# Two helices against a histidine phosphatase

A histidine immediately follows an arginine at the heart of this site, the signature by which the enzyme's family is known. The target is a histidine phosphatase family protein from Streptosporangiales, possibly a single domain of it, and the binder is a 65-residue minibinder.

Target sequence: MTPDRAGTGHGRRLLVLRHAKAESGLGLADVERPLAKRGKKDASAAGRWLRAAGMPIGLVVCSPALRARQTWAAAAAELAESGAGGDVPVRYDDRLYRNTVESLGEVVRETDDEVDSLLLVGHNPSVQQLVATLIADADPVEGFPTCALALVEFTEPWAALAEDAGRLAQFWTPSHGQRGSVSSPAVPRDR

Starting binder: SREELEKELELLLGQLMEAANDYMEVYQEGKGKKFSEEDIGFLKSYAQRQEELIAEIKEVIKALQ

The predicted pose of the binder on its target:
Amino acid sequence: MTPDRAGTGHGRRLLVLRHAKAESGLGLADVERPLAKRGKKDASAAGRWLRAAGMPIGLVVCSPALRARQTWAAAAAELAESGAGGDVPVRYDDRLYRNTVESLGEVVRETDDEVDSLLLVGHNPSVQQLVATLIADADPVEGFPTCALALVEFTEPWAALAEDAGRLAQFWTPSHGQRGSVSSPAVPRDR
Amino acid sequence: SREELEKELELLLGQLMEAANDYMEVYQEGKGKKFSEEDIGFLKSYAQRQEELIAEIKEVIKALQ
């Protein structure tokens, strides 16, 4: 059964999260590089923003890289206060770590239609490129820094994901100076 | 096997793209201002990581031949 509520606020939601800032980690395998302290703080802020938005997440697909897993863990801890993030299914998928738009597209198109909201936790440049490919707007936000979070809304089934099929409904970034989530992501004076 | 080498190459290329992206972001945020010692450390580390990744990519490419 597929909830098909095109353009009415009941459509499909793709949340794209770039992992938060990681340590340089020289001497570690890349997959083992952990979040830096700033990254942990930013990931928690992303979780607080998700909680404030009140948006349930039906499935998380996360890169197996430690920095991505820690980003989700920190965000999920904040979501647990609302009951929204505590029991969300999480799948770890190498295709996010492969870091190509094509690999991300495969993951999105395979998503079960019972999932209304999908969260990807991945890496640049592929997550930035995915968002740019999916939205019709010519001028997205000013970049896709670590821990940036984009919400793309579209009305098609996941399997029908296509270029320009979606709208960028929300875009959130942390401040490197501890701005955290923007309290009014729908306010037109964003910068 | 060839399939395993192609998979490894794709992963290494993805890691290289990320390291270059991270380097550029630290640079762009600090240019025109004063780079902190922490930022300089990140720039050096990301440059070294790219060098290491390129060396690994070359080895995989040789094995593909």

All structures here are computed, and each verdict rests on a prediction of interface quality, with no affinity measured.

That histidine is target H19, flanked in the site by R18, R67 and H123. The binder's first helix crosses this basic patch, presenting E18, D22 and E25, while its second lies along the target loop from K21 to L28. Each candidate makes a few replacements in the incumbent, the best design so far, and is compared with it. Replacements always refer to the binder.

## 1. N21S and R49Q

With N21S and R49Q, the candidate scores level with the starting design, which remains the incumbent. Serine still rests against target N124. Glutamine trades the arginine's salt bridge to target D30 for a hydrogen bond, losing the bond to the target G25 backbone but also the like charge near target R33. These effects may cancel.

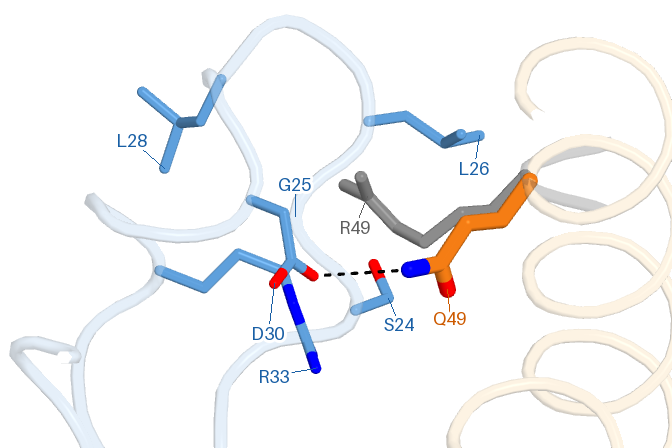
R49Q beside target G25, D30 and R33, with the old side chain gray, the new one orange and target residues blue. Here and below, any dashes link polar atoms that lie close in one sampled model; some don't hold up in repeat predictions, and the text doesn't count them.

## 2. E10D, M17E and Q48N

E10D, M17E and Q48N together score far below the incumbent. The shorter acid at 10 loses its salt bridge to target R98, and E17 sets a charge against the nonpolar ring of target P125, where methionine lay. Either could be costly, and N48's closer contact with target L26 does not compensate.

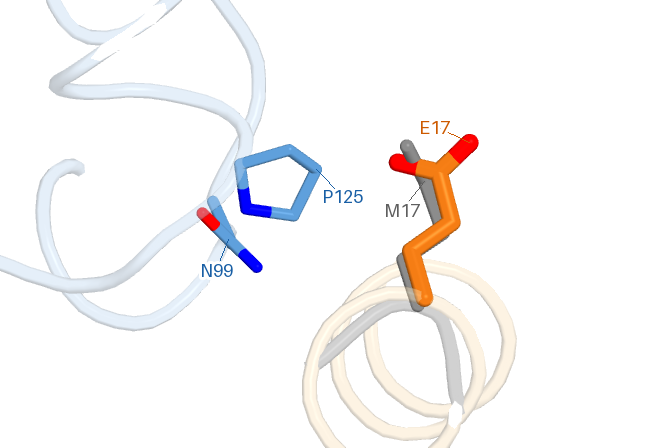
M17E with target N99 and P125.

## 3. E18L, N21L and E29P

The combination of E18L, N21L and E29P is predicted to be severely damaging, and the binder can no longer be placed reliably. Leucine cannot reproduce E18's hydrogen bonds to target H19 and H123 or its salt bridge to target R67. L21 removes an amide beside target N124, and proline may disturb the first helix.

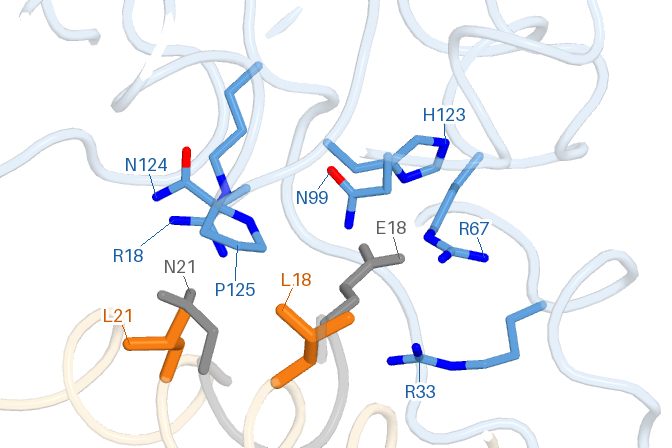
E18L and N21L among target R67, H123 and N124.

## 4. M17A and E18D

M17A with E18D scores above the incumbent and takes its place. Alanine still meets target P125. Aspartate keeps the bonds to target H19, H123 and R67 but no longer sits near the like charge of target D30. Binder Q15 and N21 gain hydrogen bonds to target Y97 and N124, although R49 loses its salt bridge. Perhaps the smaller pair lets the helix seat better.

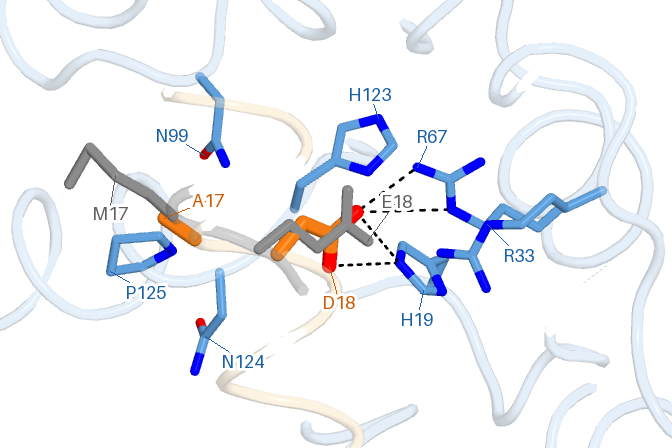
E18D and M17A with target H19, R67, H123 and P125.

## 5. G14D, D18N and F42H

G14D, D18N and F42H score far below the new incumbent, leaving no trustworthy binding mode. G14's backbone bonds to target N99, so there may be little room for a side chain. N18 removes the charge facing target R67, and histidine offers target K21 and A36 a smaller, more polar ring. Any of these could contribute.

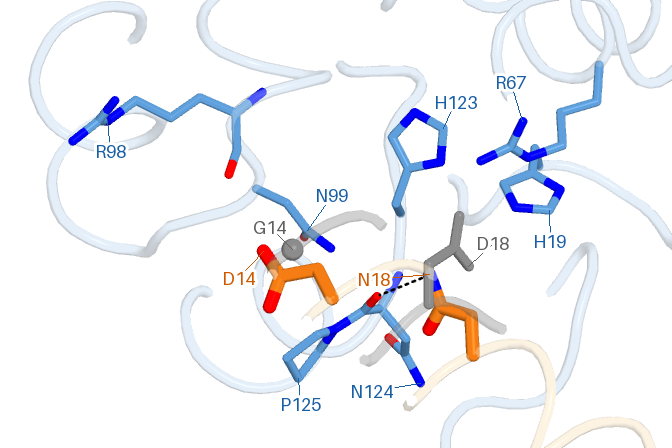
D18N and G14D near target H19, R67, N99 and H123.

## 6. D22N, R49K and E52K

Heavy damage is predicted for D22N, R49K and E52K. N22 has just a hydrogen bond to target R18, where aspartate paired with both R18 and R33. K49 reaches target D30 but drops the loop backbone bonds, K52 makes no lasting contact, and binder D18 loses both histidines. Removing two acids plausibly suits this basic site poorly.

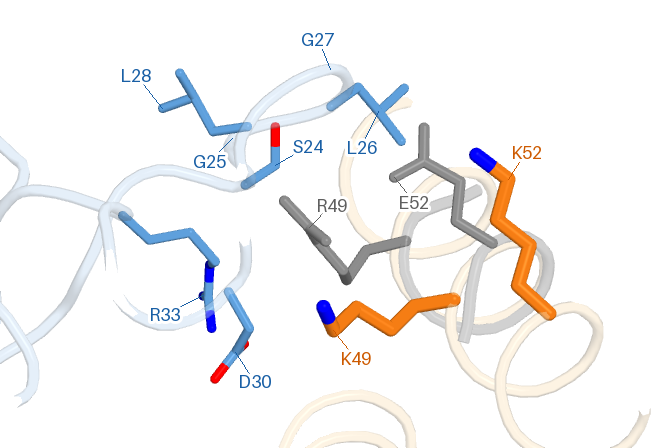
R49K and E52K along target S24 to L28, with D30 and R33.

## 7. E10K and S45D

The pair E10K and S45D scores below the incumbent. Lysine abandons an already faint contact with target R98 and T100. Aspartate stays against target L26 but loses serine's hydrogen bond to target S24, and a charge beside leucine is probably unwelcome. Binder D18 also lets go of target H19.

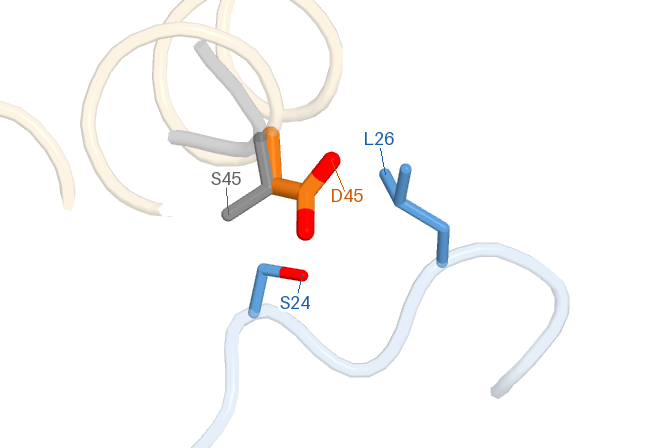
S45D beside target S24 and L26.

## 8. L11M and S45V

L11M and S45V are predicted to be strongly damaging. Methionine touches target R98 as well as Y97, and valine lies against target S24 and L26, but without a hydroxyl to bond with. Binder Q15 and D18 lose their hydrogen bonds to target Y97 and H19, suggesting that the added packing comes at the expense of polar geometry.

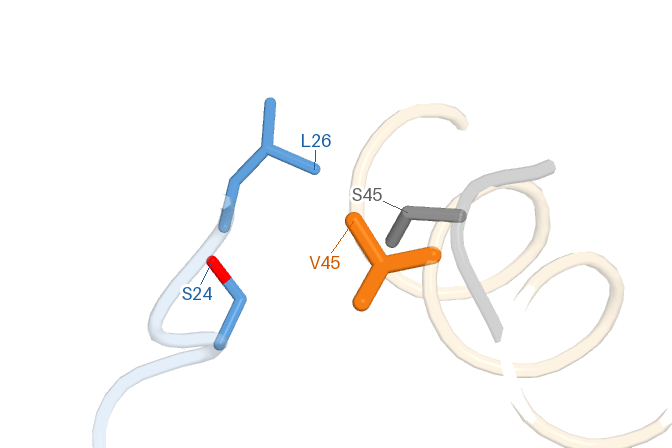
S45V with target S24 and L26, the old binder superposed on the new pose.

## 9. E10D, D18N and E29Q

Carrying E10D, D18N and E29Q, the candidate scores far below the incumbent. D10 makes no stable contact. N18 bonds to target N99 in place of H19, H123 and R67, and Q29 gives up the salt bridge to target R38, which binder E38 and D39 take over. The first helix appears to shift, as binder G14, Q15 and A17 lose contacts too.

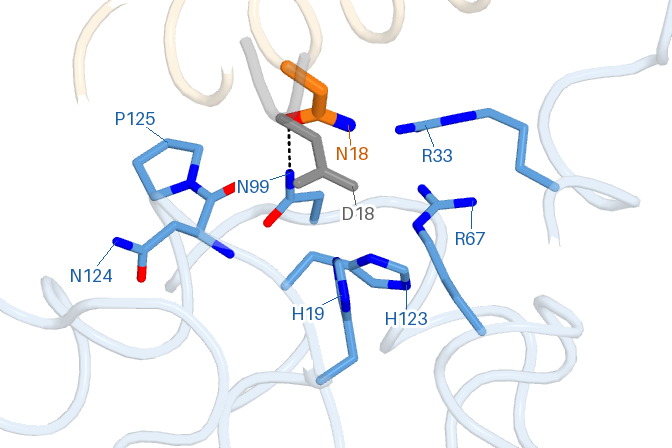
D18N among target H19, R67, N99 and H123.

## 10. L11K, D18N and N21D

L11K, D18N and N21D also score far below the incumbent. Lysine forfeits leucine's contact with target Y97. N18 hydrogen-bonds to target R67 and the N124 backbone but leaves the histidines, while D21 gains a salt bridge to target R18. A neighbouring acid does not rescue this combination, which hints that the charge matters at 18 specifically.

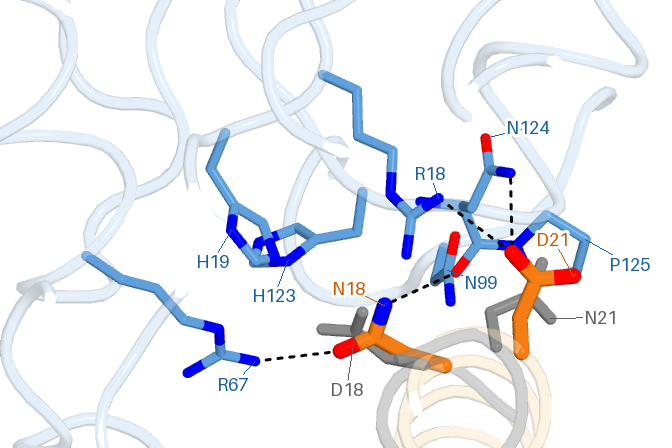
D18N and N21D with target R18, H19, R67 and N124.

## 11. E29M, F42M and E52Q

For E29M, F42M and E52Q, the prediction is a steep decline. M29 only grazes target R38, where glutamate formed a salt bridge. M42 skims the loop that phenylalanine rested against, and Q52 remains marginal at target L26. The lost charge and the lost ring are the likelier causes.

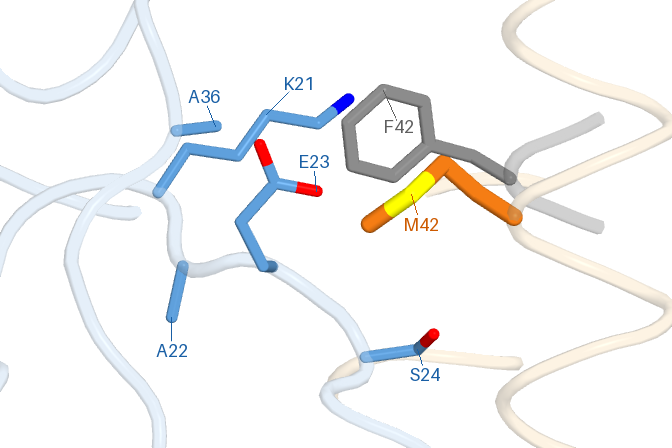
F42M near target K21, A22, S24 and A36.

## 12. N21S, K34G and F42W

N21S, K34G and F42W score far above the incumbent, and all three carry forward. Tryptophan keeps target K21 and A36 and extends to E23, while binder Y46 gains a hydrogen bond to target K21. S21 loses the bond to target N124, and loop position 34 has no persistent contact before or after. The broader ring is the most plausible contributor, though it is not tested alone.

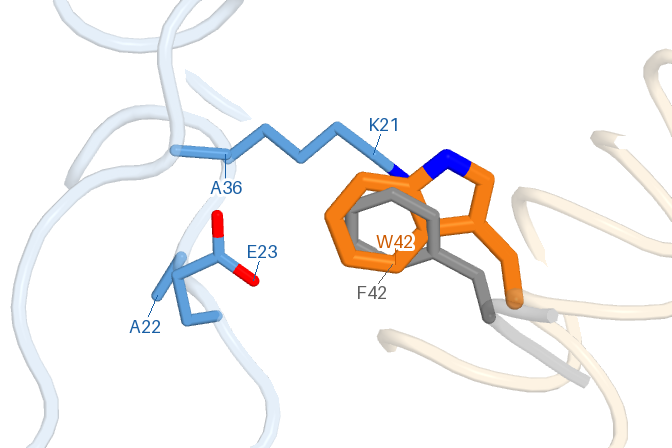
F42W against target K21, E23 and A36.

## 13. Y46W and E52N

Y46W with E52N is predicted to be damaging. Tryptophan lies against target S24 and R33 but loses tyrosine's hydrogen bonds to target K21 and the A22 backbone. The shorter N52 slips from target L26 and the G27 backbone. Extra aromatic surface seems not to repay those polar links.

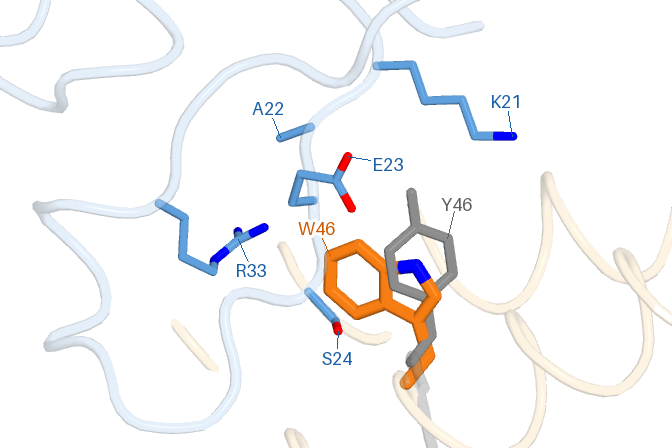
Y46W with target K21, A22, S24 and R33.

## 14. E10Q and R49D

The candidate with E10Q and R49D scores far below the incumbent. Q10 settles against target T100. D49 forms a salt bridge with target R33, but loses arginine's packing and its bonds to the target G25 and L28 backbone. Aspartate is probably too short to span the loop, and may sit poorly near target D30.

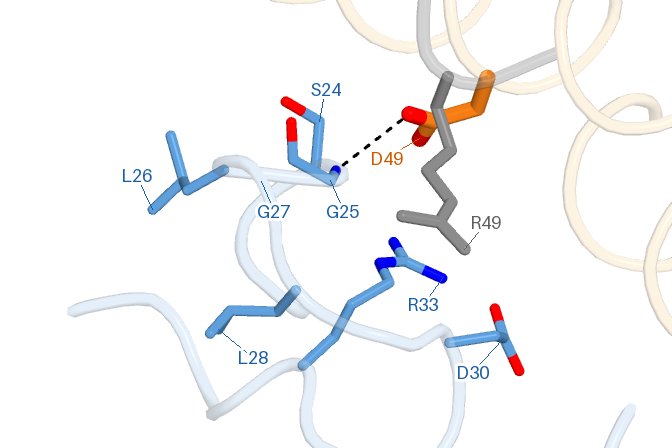
R49D beside target G25, L28, D30 and R33.

## 15. E25A, Y46Q and R49N

E25A, Y46Q and R49N are predicted to be very damaging, with no dependable docking. Alanine removes the carboxylate linking target R18, R38 and T146, while Q46 and N49 shrink side chains that hold the target loop. With both helices altered, the blame cannot be apportioned.

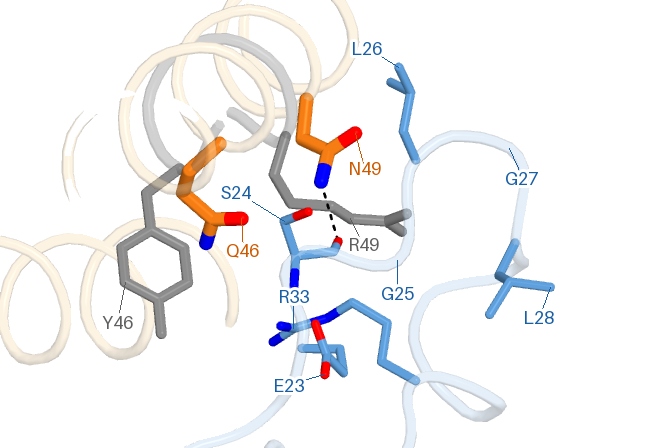
R49N and Y46Q along target E23 to L28, with R33.

## 16. E10M, L11I and R49L

E10M, L11I and R49L are predicted to be tolerated, and the incumbent stays. M10 brushes target R98, and I11 covers target Y97 and R98. Leucine loses all of arginine's polar bonds, yet keeps contact with target S24 and R33 without bringing a like charge. Position 49 apparently need not be positive.

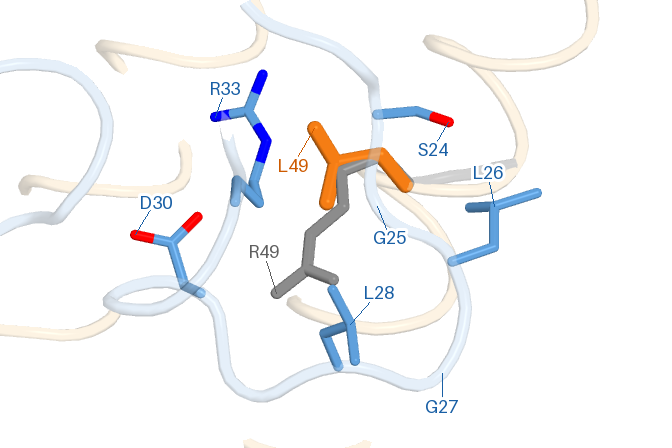
R49L with target S24, D30 and R33.

## 17. E29K and R49Q

Together, E29K and R49Q score far below the incumbent, and the pose becomes uncertain. Lysine reverses the charge that paired with target R38. Since R49Q was part of a tolerated pair in candidate 1, suspicion falls on E29K, although the background has changed since then.

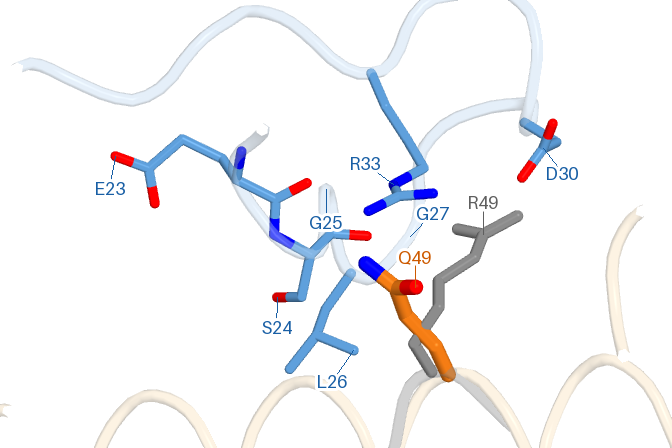
R49Q near target G25, D30 and R33, the candidate superposed on the earlier design's pose.

## 18. S21Y, V26E and R49K

S21Y, V26E and R49K are predicted to be advantageous and give a new incumbent. Tyrosine lies against target N124 and P125, which serine hardly reached, and E26 adds a salt bridge to target K21 as binder Y46 loses its bond there. K49 gives up target D30 but, unlike in candidate 6, holds the G25 and L28 backbone. The credit cannot be separated.

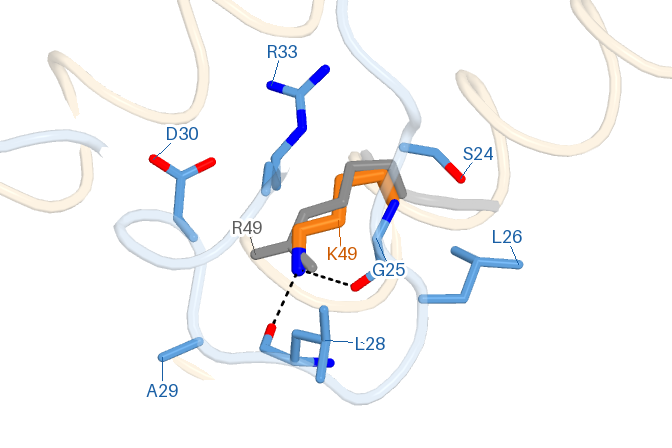
R49K with target S24, G25, L26, L28 and R33.

## What this target wants

The best design is candidate 18, which scores far above the start and has a confidently predicted interface. It carries M17A, E18D, N21Y, V26E, K34G, F42W and R49K.

Final binder: SREELEKELELLLGQLADAAYDYMEEYQEGKGKGFSEEDIGWLKSYAQKQEELIAEIKEVIKALQ

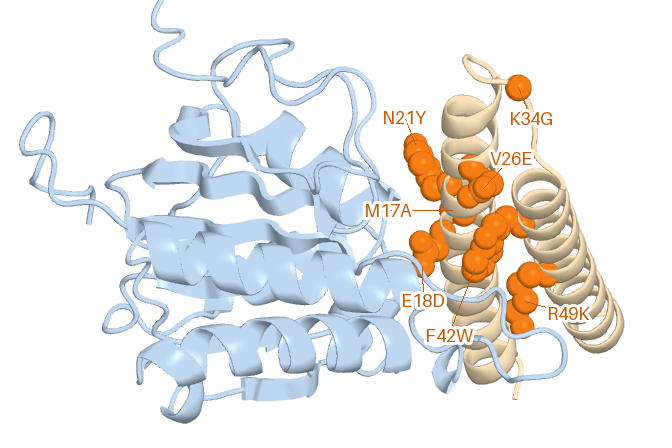
The whole final complex, with the target pale blue, the binder pale orange and side chains that differ from the start as orange spheres.

The predictions favor an acidic first helix: D18 for target H19, H123 and R67; D22 for target R18 and R33; E25 for target R18 and T146; E26 for target K21; and E29 for target R38. Alongside these, they favor glycine at 14, leucine or isoleucine at 11 against target Y97, and A17 and Y21 over target P125.

On the second helix, they favor tryptophan at 42, serine at 45, tyrosine for hydrogen bonding at 46, and glutamate reaching the target loop from 52. Position 49 accepts arginine, lysine or leucine in suitable company, whereas the short aspartate and asparagine appear only in much poorer candidates.

Above all, avoid neutralizing or reversing the acids at 18, 22, 25 and 29, since every candidate that does so scores far lower. Because replacements always come in groups, each of these preferences remains an inference.